Biochemist: One lysine on this target sits among several acidic side chains of the antibody. What are the molecules?

The target is a YciI-like protein from Pseudomonas chlororaphis: MLYAVHCFAEHFPNAFAEPRFGEHRAYWDASVCTLMSSQLFAADGVTLVGSFFVMRAQSLEQVRAFSLNDPFNKANLWKHIEVNPINVRVVNL

The starting antibody Fv is: VH: EVKLEESGGGLVQAGGSMKLSCVASGFTLSNHYMNWVRQSPEKGLEWVAEILIKAVNYATHYAESVKGRFSISRDDSRSTVYLQMNNLRAEDTGIYYCTRESTDYGPVFEYWGQGTSVTVSS VL: DIVLTQSPASLAVSPGQRATISCRPSESLKNPLGNLVNWFQQKPGQPPKLLIYAASKLASGVPARFTGSGSGTDFSLNIHPMEEDDIAMYFCQQSYSEPATFGGGTKLEIK

In silico complex, binder last:
Amino acid sequence: MLYAVHCFAEHFPNAFAEPRFGEHRAYWDASVCTLMSSQLFAADGVTLVGSFFVMRAQSLEQVRAFSLNDPFNKANLWKHIEVNPINVRVVNL
Amino acid sequence: EVKLEESGGGLVQAGGSMKLSCVASGFTLSNHYMNWVRQSPEKGLEWVAEILIKAVNYATHYAESVKGRFSISRDDSRSTVYLQMNNLRAEDTGIYYCTRESTDYGPVFEYWGQGTSVTVSS
Amino acid sequence: DIVLTQSPASLAVSPGQRATISCRPSESLKNPLGNLVNWFQQKPGQPPKLLIYAASKLASGVPARFTGSGSGTDFSLNIHPMEEDDIAMYFCQQSYSEPATFGGGTKLEIK
Repeated sequence: MLYAVHCFAEHFPNAFAEPRFGEHRAYWDASVCTLMSSQLFAADGVTLVGSFFVMRAQSLEQVRAFSLNDPFNKANLWKHIEVNPINVRVVNL
Repeated sequence: EVKLEESGGGLVQAGGSMKLSCVASGFTLSNHYMNWVRQSPEKGLEWVAEILIKAVNYATHYAESVKGRFSISRDDSRSTVYLQMNNLRAEDTGIYYCTRESTDYGPVFEYWGQGTSVTVSS
Repeated sequence: DIVLTQSPASLAVSPGQRATISCRPSESLKNPLGNLVNWFQQKPGQPPKLLIYAASKLASGVPARFTGSGSGTDFSLNIHPMEEDDIAMYFCQQSYSEPATFGGGTKLEIK
């Protein structure tokens, strides 16, 4: 089953200076279950505010555990994390 | 059966060095973040160091009290985690536990070894 | 660093009765995916053993007489009925924000 993972921080520290940023990227990129990995920007289109992922998993519990082990979450950088099962109807990338 | 077995502790002079080993069995070490946690009467339980997995380039993190002096490493082919301790101080005295972080429960110290005793003489 | 204050430091309970141990963090431990507090039991000469994760979830093989509860800045471990085998030190620990930190411990004894 596929799951959307929406991660949001109210104020994202300087991402390029944050030592966990490279770990966070590698963590999601290395999983074959990560089908989409994207950055979220504020309405200005340039201020980084979070991440959005699409993940294949066997259960909601697996996605929650995976999200908790994200180096960004271990560093307490997320203000909000939302996980929902999804049905993908159309992809036009 | 998950098993972690630490070794390499003992008595060491302040300013000296020591290397601890943790041999893992009953699970695939390469899938798990691994940690060292120490215990002393004065400070209780204190996290020391973490090493992540190959997928994240074996990234390491250290408690501020040991940063620059301690180095965690792993050899997944030998199912072993190491802690190199340099420039040892009296406050490093304690029992050192190797612990496995869970993948199913989140970042939880799920399994612990029996520990190895380190005494730093002044 | 997050300081975890446990109370009481020592507790004596008769077999069959209820033991309650408190853990109060210096800030809220509420992650978006749950309360990231864990409880450990440590018997003399042994390493810590995981009892409870995510504030209230039982680790595999832990008896149901152990229950965890609380949220934010007030957490507790409850043991009912108390058994002689439960004589140990008990520690809370937070996984909310690095570095991971532990409470000072509570010694549980037979009354």

Structural biologist: That is target Lys74, which forms salt bridges with heavy Glu50, heavy Glu101 and light Glu98. Numbering runs sequentially along each chain, and residues without a heavy or light label belong to the target. All structures and binding changes here are computed, with no measurement to confirm them.

Biochemist: With the starting design as our reference, what does light Tyr96 to His do? The tyrosine, in CDR-L3, rests against Asn76.

Structural biologist: Predicted stability is essentially unchanged, so the reference stays. Histidine keeps the contact and adds a hydrogen bond to Asn76, with no evident net benefit.

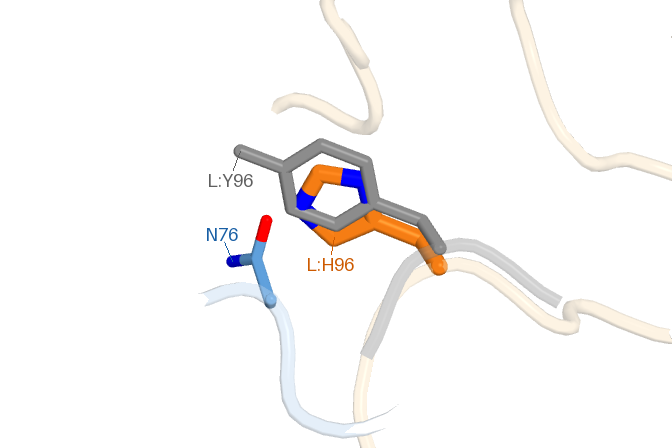
Light Tyr96 to His beside Asn76, with the old side chain gray, the new one orange and target residues blue. These views use one predicted model apiece and draw its polar contacts as dashes; the description keeps to bonds found in a majority of the models.

Biochemist: Heavy Ser102, in CDR-H3, hydrogen-bonds through its backbone to Asn69. What about Ser102 to Gly?

Structural biologist: That is predicted to destabilize the complex greatly, and no reliable binding arrangement emerges. Glycine could make the same backbone bond, so perhaps its flexibility unsettles the loop.

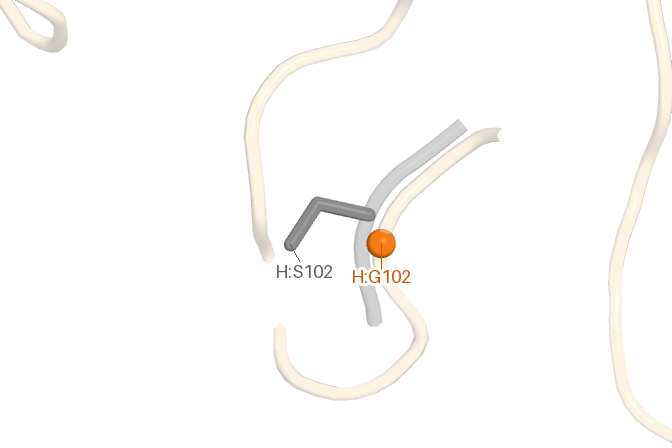
Heavy Ser102 to Gly, overlaid on the reference pose, with no target residue near enough to draw.

Biochemist: And light Pro32 to Gly? This CDR-L1 proline lies against His80 and Ile81 on a target strand.

Structural biologist: The substitution is predicted to stabilize the complex greatly, and the variant becomes the reference. Glycine only grazes those residues. Elsewhere, heavy Tyr33 gains packing with Asn69, and heavy His61 loses its hydrogen bond to Arg20. Removing the rigid ring may let the loop settle more comfortably beside the strand.

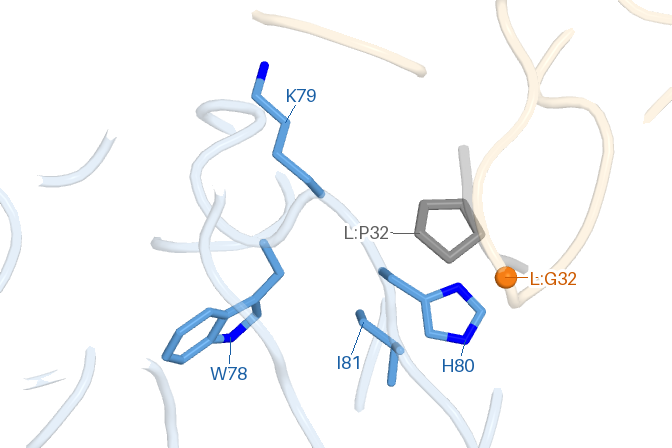
Light Pro32 to Gly near Trp78, Lys79, His80 and Ile81.

Biochemist: Take heavy Tyr33 to Glu, heavy Pro107 to Ser and light Gly32 to Trp together. The CDR-H1 tyrosine bonds to the Asn69 backbone and contacts Asn69 and Lys74. The CDR-H3 proline meets Leu68 and Lys74, and the glycine skims the strand.

Structural biologist: The combination is predicted to destabilize the complex severely, leaving no trustworthy pose. Lost ring packing or crowding by tryptophan could be responsible, but their effects cannot be separated.

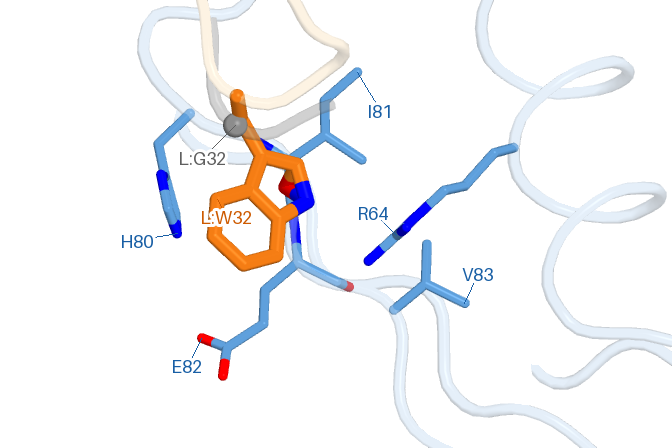
Light Gly32 to Trp near Arg64, His80, Ile81, Glu82 and Val83.

Biochemist: What about heavy Thr103 to Ile, where CDR-H3 brushes Ala65 and Asn69?

Structural biologist: The prediction hardly moves, and the reference stands. Isoleucine makes a backbone hydrogen bond to Asn69, and heavy His61 regains its bond to Arg20. The larger side chain apparently finds little to pack against.

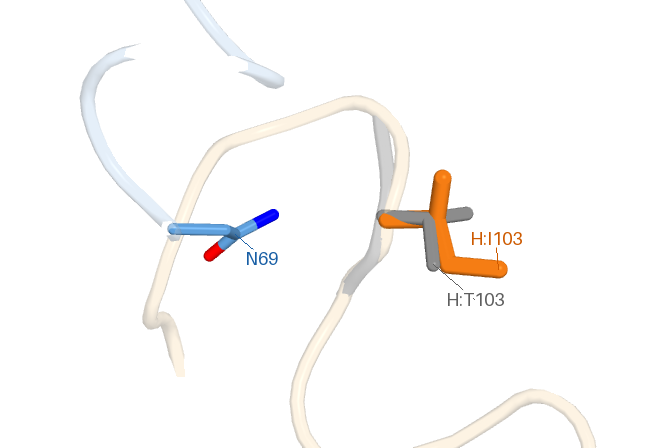
Heavy Thr103 to Ile beside Asn69.

Biochemist: Suppose we combine heavy Tyr33 to Arg, heavy Val56 to Phe and light Leu33 to Ile. The tyrosine meets Asn69 and Lys74, the CDR-H2 valine meets Ala26 and Tyr27, and the CDR-L1 leucine nestles among Arg64, Ser67, Leu68 and Ile81.

Structural biologist: This is predicted to destabilize the complex strongly, with no dependable placement of the antibody. Arginine might repel Lys74, or phenylalanine might crowd the helix, but neither is examined alone.

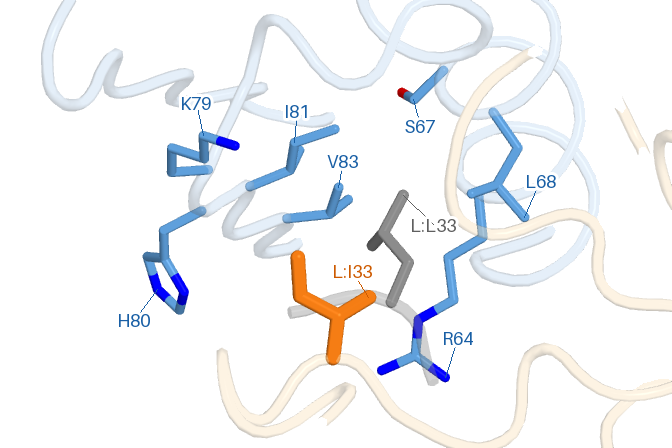
Light Leu33 to Ile, overlaid on the reference pose, near Arg64, Ser67, Leu68, Lys79, His80, Ile81 and Val83.

Biochemist: Light Glu98, in CDR-L3, forms salt bridges with Arg20 and Lys74. It also lies against Lys74, and their backbones hydrogen-bond. How does Glu98 to Asp fare?

Structural biologist: It is predicted to be about neutral and is not carried forward. Aspartate preserves all those interactions, suggesting that either length of acid can reach both positive charges.

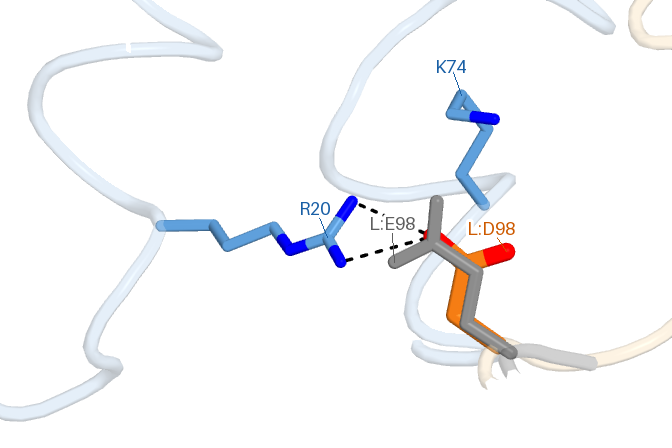
Light Glu98 to Asp with Arg20 and Lys74.

Biochemist: Consider heavy Tyr105 to Arg, Gly106 to Asp and Pro107 to Lys, all in CDR-H3. The tyrosine grazes Ala65, the glycine skims Ala65, Leu68 and Asn69, and the proline rests on Leu68 and Lys74.

Structural biologist: Together they are predicted to destabilize the complex sharply, and no convincing pose remains. Charged side chains probably suit the nonpolar patch around Leu68 poorly, and replacing glycine and proline may also reshape the loop.

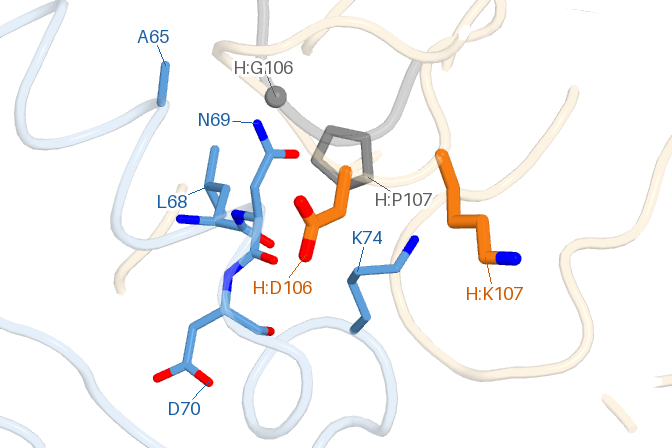
Heavy Gly106 to Asp and Pro107 to Lys, overlaid on the reference pose, near Ala65, Leu68, Asn69, Asp70 and Lys74.

Biochemist: What of light Leu33 to Ile, Tyr96 to Lys and Glu98 to Asp together? The leucine contacts Arg64, Ser67, Leu68 and Ile81, the tyrosine Asn76, and the glutamate Arg20 and Lys74.

Structural biologist: They are predicted to stabilize the complex, giving a new reference. Isoleucine keeps the leucine's partners except Ser67, lysine hydrogen-bonds to Asn76, and aspartate retains its bonds while adding packing with Arg20. Light Asn31 also gains a backbone-to-backbone hydrogen bond with Ile81. A closer fit to the strand may help, but no single substitution can take the credit.

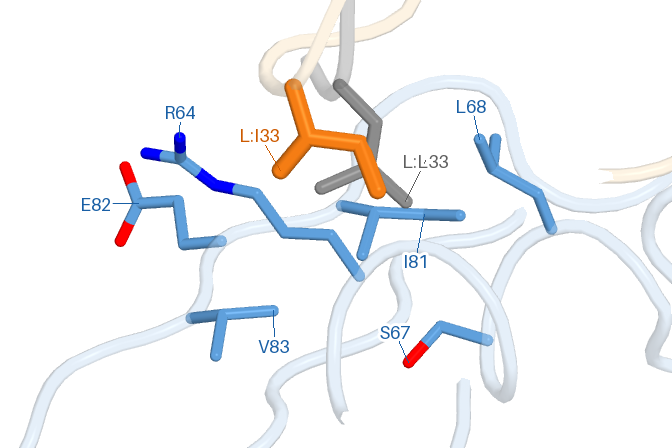
Light Leu33 to Ile among Arg64, Ser67, Leu68, Ile81, Glu82 and Val83.

Biochemist: How about heavy Glu101 to Thr with heavy Glu110 to Asp, both in CDR-H3? Glu101 forms a salt bridge with Lys74, while Glu110 has no lasting target contact.

Structural biologist: The pair is predicted to stabilize the complex and becomes the reference. Threonine gives up the salt bridge and just brushes Asn69, while aspartate stays clear of the target. The contacts do not explain the gain. Possibly heavy Glu50 and light Asp98 already satisfy Lys74, making another acid costly to bury.

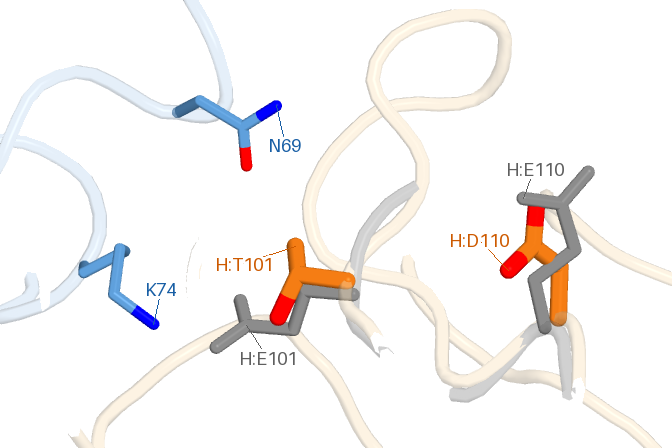
Heavy Glu101 to Thr and Glu110 to Asp, shown with Asn69 and Lys74.

Biochemist: Heavy Leu52, in CDR-H2, lightly contacts Glu23 and Pro71, and light Lys57, in CDR-L2, forms a salt bridge with Glu61. What happens with Leu52 to Gly plus Lys57 to Ala?

Structural biologist: This variant is predicted to destabilize the complex. Neither new residue holds a target contact. Heavy Tyr33 leaves Asn69 and Lys74 to hydrogen-bond with Glu23, while heavy Glu50 pairs with Arg20 but approaches the like-charged Glu23. Either that rearrangement or the lost Glu61 bridge could account for the decline.

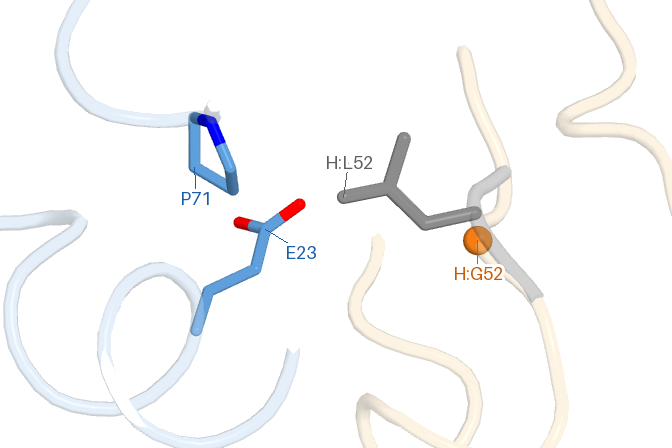
Heavy Leu52 to Gly near Glu23 and Pro71.

Biochemist: And light Asp98 to Tyr, where the acid bridges Arg20 and Lys74?

Structural biologist: Tyrosine is predicted to destabilize the complex greatly. It still lies against Lys74, but the salt bridges and backbone bond vanish. Heavy His61 loses its hold on Arg20 and Glu23, and light Lys96 trades its Asn76 hydrogen bond for packing. Light Asn31 gains a bond to Asn73, apparently poor compensation for the missing negative charge.

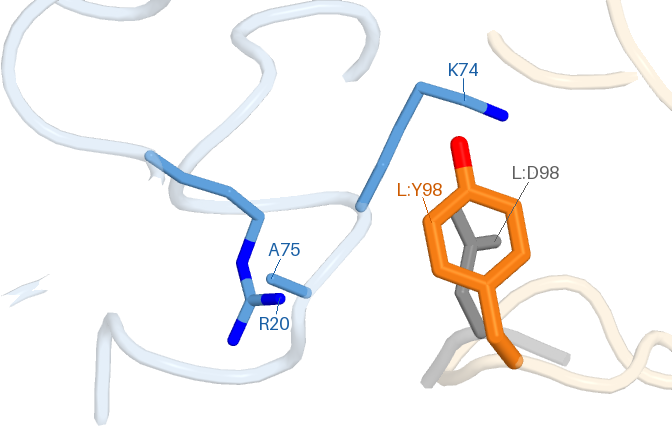
Light Asp98 to Tyr with Arg20, Lys74 and Ala75.

Biochemist: Heavy Ala59, in CDR-H2, sits against Glu23. What does Ala59 to Val do?

Structural biologist: Little changes in predicted stability, so alanine stays. Valine touches the same residue, suggesting room for extra bulk but no reward for it.

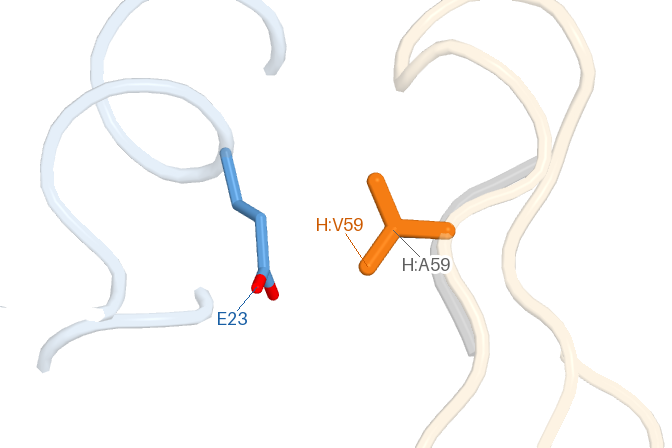
Heavy Ala59 to Val beside Glu23.

Biochemist: Take heavy Tyr33 to His, heavy Glu50 to Ile and light Asp98 to Val. All three original residues contact Lys74, with the tyrosine also reaching Asn69 and the aspartate Arg20.

Structural biologist: The set is predicted to destabilize the complex severely, and the antibody finds no credible position. Stripping Lys74 of its remaining acidic partners is a likely cause, though histidine may contribute.

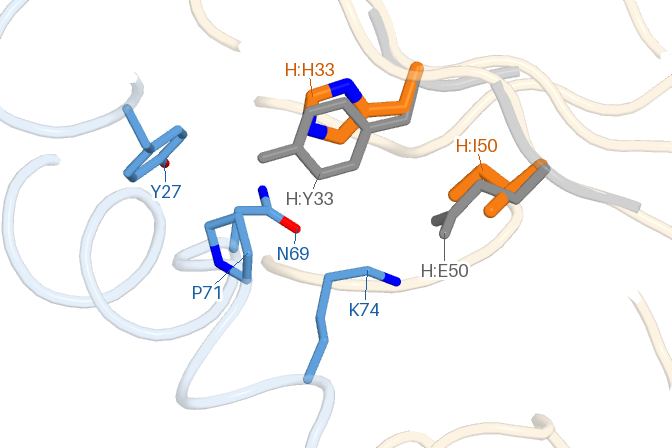
Heavy Tyr33 to His and Glu50 to Ile, overlaid on the reference pose, near Tyr27, Asn69, Pro71 and Lys74.

Biochemist: What about heavy Tyr33 to Leu with light Ser97 to Asn? The tyrosine engages Asn69 and Lys74, and the CDR-L3 serine lies against Asn76.

Structural biologist: Those are predicted to destabilize the complex strongly. Leucine only grazes Lys74, while asparagine still meets Asn76. Heavy Glu50 and His61 gain polar contacts with Arg20, but light Lys96 loses its Asn76 bond and light Asp98 its packing with Arg20. Leucine may fill the ring's space poorly, although the asparagine could share the blame.

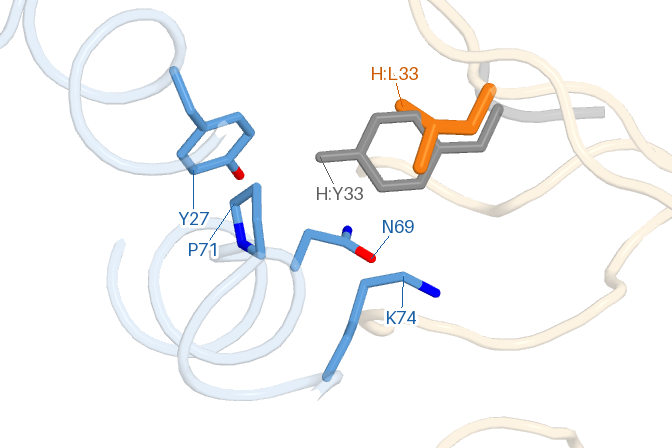
Heavy Tyr33 to Leu near Tyr27, Asn69, Pro71 and Lys74.

Biochemist: And heavy Tyr33 to Phe alone, given the tyrosine's packing with Asn69 and Lys74 and its bond to the Asn69 backbone?

Structural biologist: Predicted stability stays about level, and tyrosine is retained. Phenylalanine loses the hydrogen bond but keeps the packing and adds Tyr27. The ring seems to matter more than the hydroxyl.

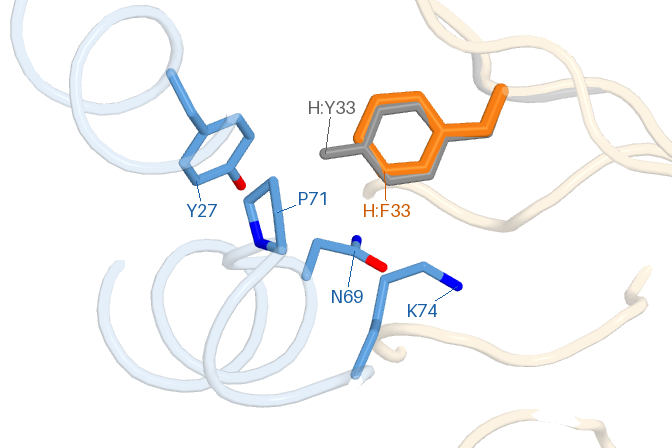
Heavy Tyr33 to Phe near Tyr27, Asn69, Pro71 and Lys74.

Biochemist: Which design comes out best overall?

Structural biologist: The one carrying light Gly32, Ile33, Lys96 and Asp98 with heavy Thr101 and Asp110. Relative to the start, these substitutions are predicted to stabilize the complex greatly, and the interface is modelled with confidence.

Its sequence is: VH: EVKLEESGGGLVQAGGSMKLSCVASGFTLSNHYMNWVRQSPEKGLEWVAEILIKAVNYATHYAESVKGRFSISRDDSRSTVYLQMNNLRAEDTGIYYCTRTSTDYGPVFDYWGQGTSVTVSS VL: DIVLTQSPASLAVSPGQRATISCRPSESLKNGIGNLVNWFQQKPGQPPKLLIYAASKLASGVPARFTGSGSGTDFSLNIHPMEEDDIAMYFCQQSKSDPATFGGGTKLEIK

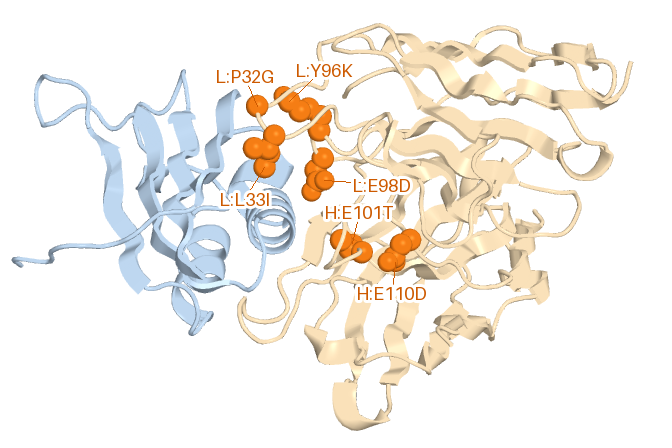
The whole final complex, with the target pale blue, the antibody pale orange and side chains differing from the start as orange spheres.

Biochemist: So what does this target want from a binder?

Structural biologist: The predictions favor an acid at light 98, spanning Arg20 and Lys74, and a tyrosine or phenylalanine ring at heavy 33, against Asn69 and Lys74. Heavy Glu50 also pairs with Lys74, whereas the acid at heavy 101 appears dispensable.

Around Leu68 and Ile81, they favor nonpolar packing from light Ile33, light Leu36 and heavy Pro107, with glycine rather than proline at light 32 beside the strand. The best design also keeps light Lys96 bonded to Asn76 and light Lys57 paired with Glu61, though neither is isolated by a variant.

They argue against glycine at heavy 102 and against losing the charge at light 98. From combined substitutions, they also caution against charging heavy 105 to 107, or trimming heavy Leu52 and light Lys57 together.